# A nanobody against a Tox-PL-2 domain

The binder, a nanobody, covered a patch of loops and short helices on a Tox-PL-2 domain-containing protein from Scytonema hofmannii. This surface mixed acidic, basic and hydrophobic side chains with exposed backbone.

Target sequence: MSDIVNSFKPNNNLKCVECAQKIEDYLKEKNIRGERVELNTPRLTPYDDNIYDDSLPQGSDAISENGHHRGIEITVNGERKVFDNHHPDGVPTEQWKNNLVFDSKIRLGAIFIEERYRF

Starting nanobody: QVQLQESGGGLEQAGDSLRLSCAASGLTLGDYPMGWFRQAPGKEREFVAYILRNGALTYYTNSVKGRFTISRDNAKNTVYLQMNSLKPEDTAVYYCARVDLKYGPVSVATADYWGQGTQVTVSS

Residues are numbered sequentially along each chain, not by an antibody scheme. All structures and effects on binding were computer predictions, not measurements.

At the start, the binder's CDR2 lay against the target loop carrying Tyr52 and Asp54, and also reached, with CDR3, the helix around target Ile106. Each candidate was made from, and compared with, the baseline: the best design up to that point.

## CDR2 and CDR3 around the target's Ile106

The first candidate, L52Y/L57F/V106Y, was predicted to be strongly deleterious. Binder Leu52 had packed against target Asp54 and Val101, Leu57 against target Tyr52 and Ile106, and Val106 against target Ile106. With aromatic rings at all three positions, no reliable binding pose emerged, perhaps because the rings crowded the interface.

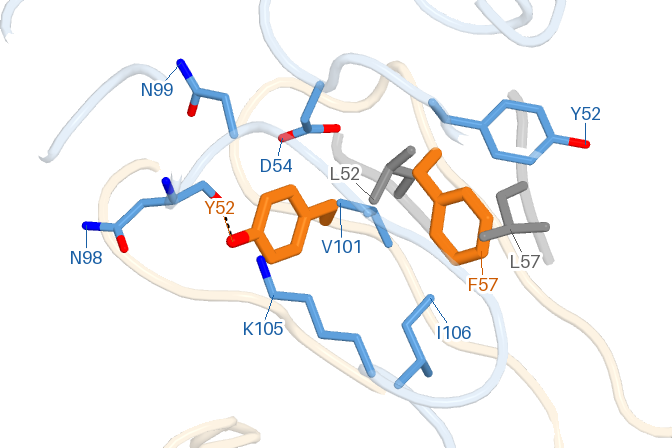
Binder swaps L57F and L52Y near target Tyr52, Asp54, Val101 and Ile106, with old side chains gray, new ones orange and target residues blue. Only one of the repeated predictions is pictured each time, with dashes for its possible hydrogen bonds; the discussion ignores those that don't recur across predictions.

With L101Y/P105G in CDR3, predicted affinity fell. The binder's Leu101 had rested on target Ile106, and its Pro105 on target Leu108 and Gly109. The candidate's placement was uncertain. Glycine may have given up both packing and rigidity, though the tyrosine could also have contributed.

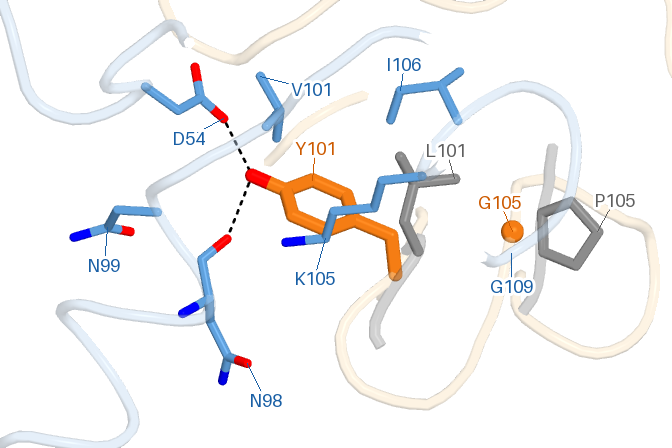
Binder swaps L101Y and P105G near target Val101, Lys105, Ile106 and Gly109.

G104D alone was expected to give a much weaker binder. The binder's Gly104 had only grazed target Gly109, and the aspartate version could not be docked convincingly. So small a contact does not explain the loss; possibly this loop, with proline next in line, needed glycine's flexibility.

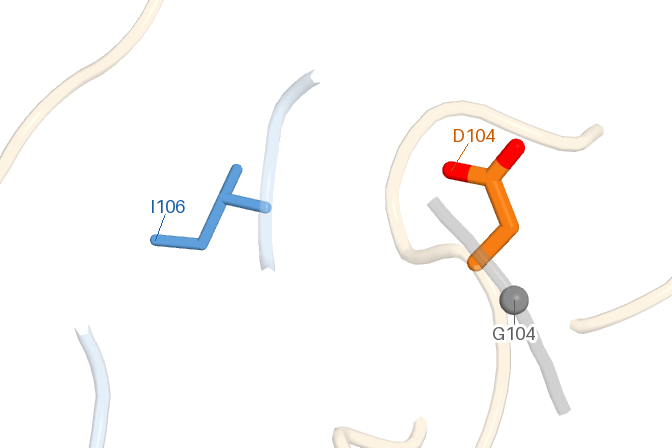
Binder swap G104D with target Ile106.

N54D/L101F lowered predicted affinity sharply. Binder Asn54 had hydrogen-bonded to the target backbone at Asp53 and Leu56, while binder Leu101 had packed on target Ile106. No dependable pose remained. Aspartate lacks asparagine's side-chain hydrogen-bond donor and would bring negative charge to an acidic loop, a plausible cost that could not be separated from the phenylalanine's effect.

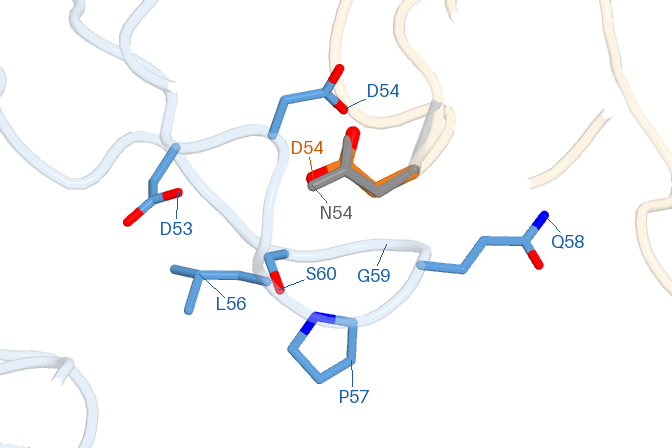
Binder swap N54D, laid onto the baseline's pose, beside target Asp53, Asp54, Leu56 and Gly59.

Y50D/L57N/Y59V was also predicted to be strongly deleterious. All three original CDR2 side chains had packed on target Ile106, with Leu57 also reaching target Tyr52 and Tyr59 reaching target Arg107. Smaller or more polar replacements probably stripped away this hydrophobic cover, and the complex was no longer modelled with confidence. The starting design remained the baseline.

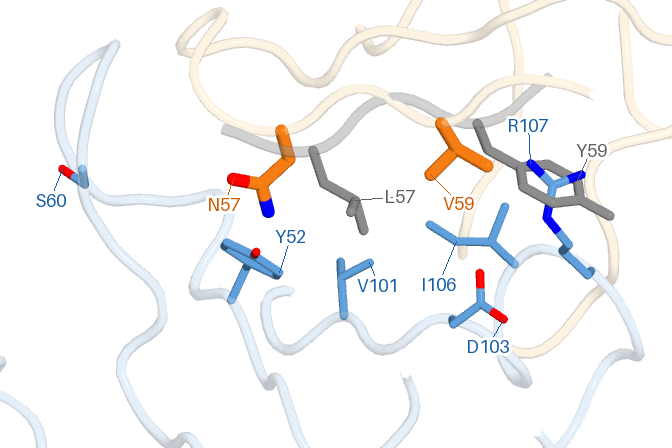
Binder swaps Y59V and L57N near target Tyr52, Ile106 and Arg107.

## CDR1 and the charged residues of the site

P33R/G104D/P105M was predicted to be beneficial and became the baseline. In CDR1, Pro33 had scarcely reached target Asp54, whereas Arg33 formed a salt bridge with it and hydrogen-bonded to the backbone of target Asn98. Binder Asp104 paired with target Lys105, and Met105 took over the proline's packing on target Leu108 and Gly109. Some CDR2 hydrogen bonds were lost, as was binder Leu101's contact with target Ile106.

Complementary charges plausibly outweighed those losses. Since G104D had fared badly alone, its value evidently depended on its companions: removing the neighboring proline may have let the aspartate reach the lysine.

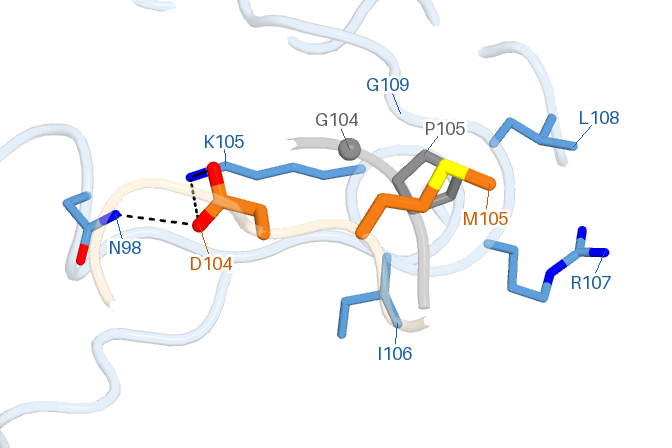
Binder swaps P105M and G104D near target Lys105, Ile106, Leu108 and Gly109.

R53G/Y59D was expected to be a far weaker binder. The binder's Arg53 had made a salt bridge to target Asp54 and a hydrogen bond to target Asn99, and its Tyr59 had lain against target Arg107. The candidate had no trustworthy pose. Glycine could replace none of the arginine's side-chain contacts, and an aspartate within possible reach of target Arg107 did not rescue the pair.

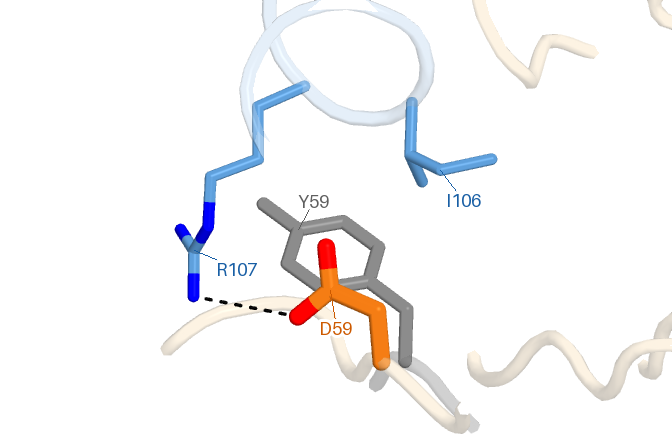
Binder swap Y59D near target Ile106 and Arg107.

Predicted affinity rose with D100P, which was carried forward. Neither residue at this CDR3 position made steady contact with the target. Elsewhere, binder Arg53 gained packing on target Ser55, while binder Asn54 and framework Arg72 lost hydrogen bonds. The contacts offer no clear explanation, but proline may have stiffened CDR3 in a useful shape.

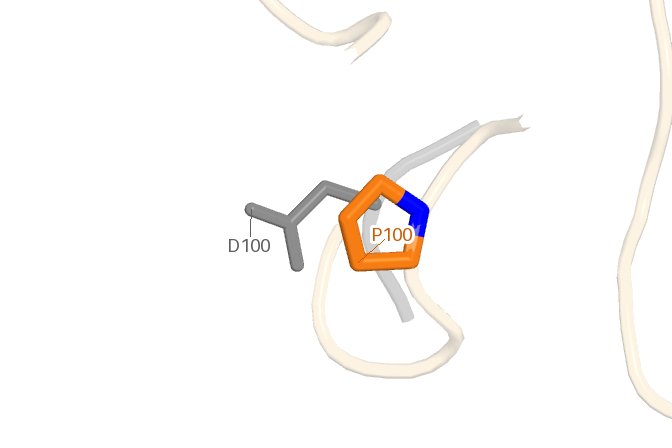
Binder swap D100P, with no target residue close enough to be drawn.

## The CDR2 face and the target's Asp54 loop

L52I/R53L/D104S brought a large fall in predicted affinity. Binder Ile52 kept the contact with target Val101 but exchanged target Asp54 for Tyr52. Binder Leu53 still packed on target Asp54, without the arginine's salt bridge or hydrogen bonds, and Ser104 touched target Lys105 without pairing with its charge. Despite backbone hydrogen bonds regained elsewhere, the result suggested that packing was a poor substitute for charge pairing here.

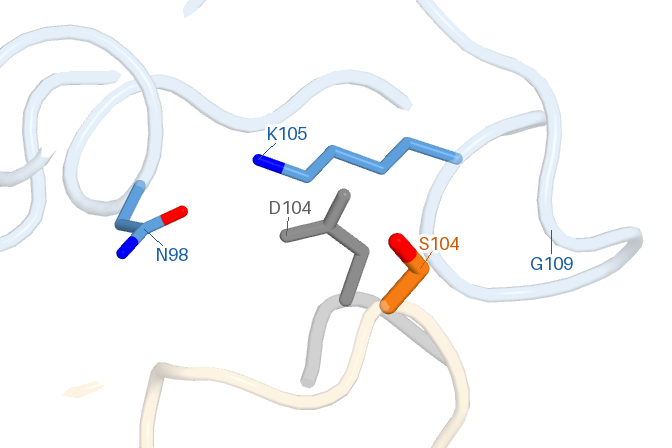
Binder swap D104S near target Asn98, Lys105 and Gly109.

The candidate L52M/Y59F/K102S was predicted to be deleterious. Binder Met52 kept the leucine's contacts and added target Tyr52, while position 102 only brushed target Asn98 before and after. Binder Phe59 stayed on target Ile106 and Arg107 but lost the tyrosine's contact with target Asp103. The missing hydroxyl may have mattered, although no swap was isolated.

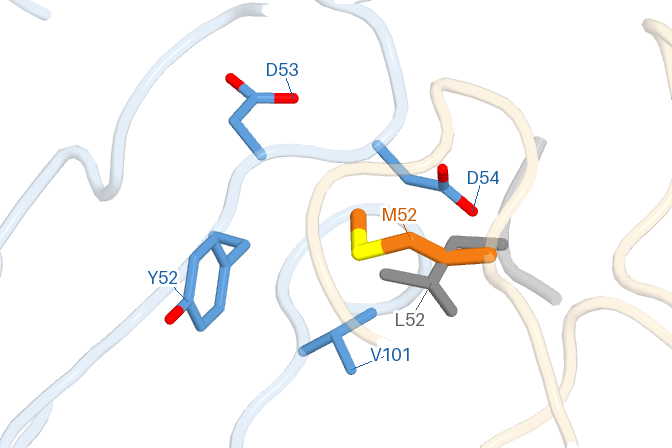
Binder swap L52M near target Tyr52, Asp53, Asp54 and Val101.

## CDR3 and its neighboring loops

V99I/V106I was expected to be a stronger binder and became the baseline. Binder Val106 by now barely met the target's Ile106; the isoleucine restored both packing and a backbone-to-backbone hydrogen bond with that residue. Binder position 99 had no steady target contact in either form, and Arg33 gained a hydrogen bond to the backbone of target Asn99. The slightly longer side chain at binder position 106 probably filled a gap, though Ile99 may have helped indirectly.

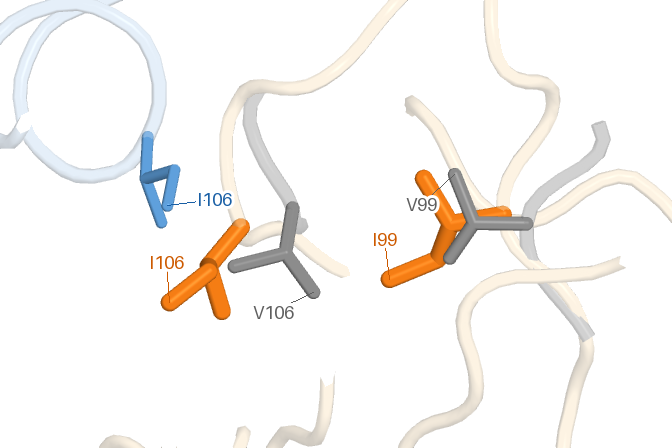
Binder swaps V106I and V99I with target Ile106.

With R33F/L57I/L101F, predicted affinity dropped steeply. Binder Arg33 had linked target Asp54 to the backbone of Asn98 and Asn99, which phenylalanine cannot do. Binder Leu57 had packed on target Tyr52, while Leu101 had only skimmed the two target asparagines. No credible pose was found, and the lost arginine was a likely contributor.

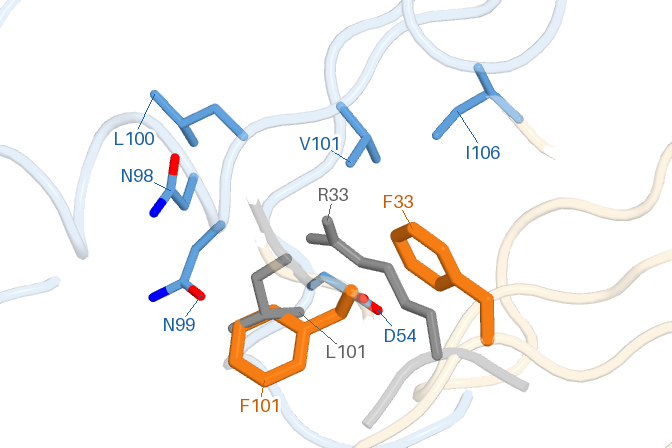
Binder swaps R33F and L101F near target Asp54, Asn98, Asn99 and Ile106.

R33E/M105P/I106V was predicted to be severely deleterious. It reversed the binder charge facing target Asp54 and undid the swaps whose side chains packed on target Leu108, Gly109 and Ile106. The binding mode became uncertain. Repulsion was one plausible cause; another was the return of proline beside binder Asp104, a combination that had already fared poorly.

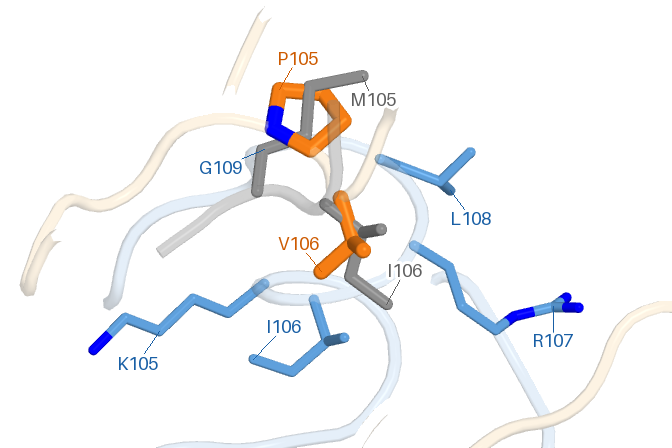
Binder swaps M105P and I106V near target Lys105, Ile106, Leu108 and Gly109.

Y103N/A109S raised predicted affinity and was kept. Neither CDR3 position touched the target steadily before or after, so contacts do not explain the gain. The more polar side chains may have suited the loop's shape or its exposure to solvent.

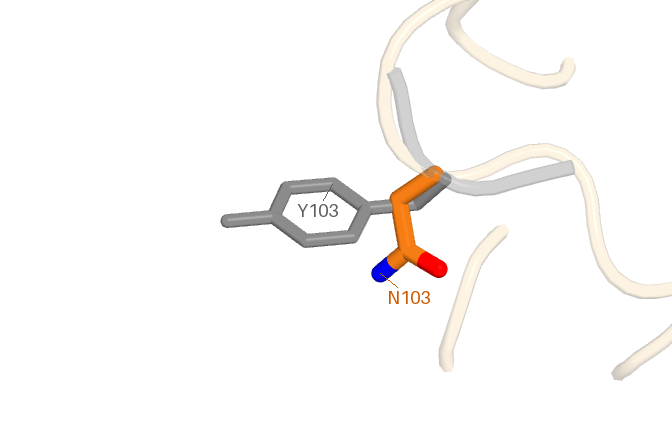
Binder swap Y103N, with no target residue near enough to be shown.

R53Y/L57F was expected to be a much weaker binder. The binder's Arg53 had engaged target Asp54, Ser55 and Asn99, and its Leu57 had rested on target Tyr52. The candidate lacked a well-defined pose. Tyrosine could not supply the salt bridge, and the bulkier phenylalanine may have fitted poorly.

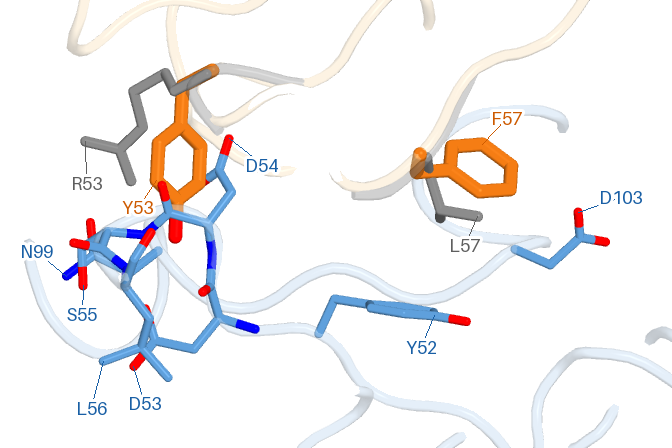
Binder swaps R53Y and L57F, laid onto the baseline's pose, near target Tyr52, Asp54, Ser55 and Asn99.

## The complete interface

The best design overall carried P33R/V99I/D100P/Y103N/G104D/P105M/V106I/A109S. Its interface was modelled with confidence, and it was predicted to be a much stronger binder than the starting nanobody.

Final nanobody: QVQLQESGGGLEQAGDSLRLSCAASGLTLGDYRMGWFRQAPGKEREFVAYILRNGALTYYTNSVKGRFTISRDNAKNTVYLQMNSLKPEDTAVYYCARIPLKNDMISVSTADYWGQGTQVTVSS

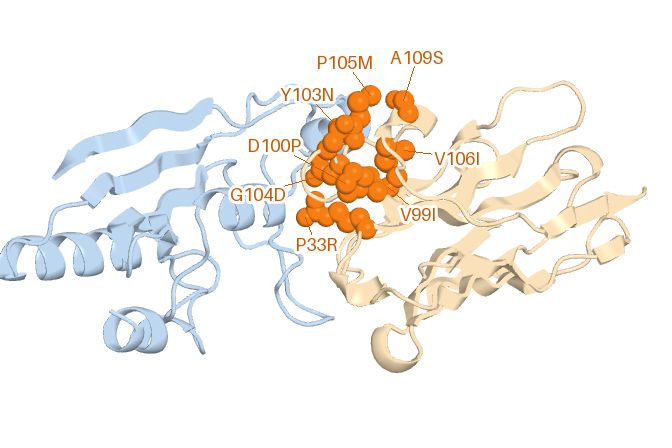
The final complex, with the target pale blue, the binder pale orange and side chains that differ from the start as orange spheres.

The predictions favored complementary charges: binder Arg33 and Arg53 against target Asp54, and binder Asp104 against target Lys105, even though that lysine also lay close to Arg33. Asp104 was favored only alongside Arg33 and Met105. Binder Asn54 supplied a neutral hydrogen-bond donor to the backbone of the acidic target loop.

On the hydrophobic side, they favored binder Tyr50, Tyr59 and Ile106 around target Ile106, with Tyr59 also hydrogen-bonding to target Asp103. Binder Leu52 suited target Val101, Leu57 suited target Tyr52, and Met105 covered target Leu108 and Gly109. CDR3 residues away from the target also mattered, as binder Pro100 showed.

The predictions argued against removing either arginine, adding negative charge near target Asp54, stripping the hydrophobic cover from target Ile106, or placing aromatic rings at binder positions 52, 57 and 101. Those warnings came from combined swaps, so they were firmer for the combinations than for any single residue.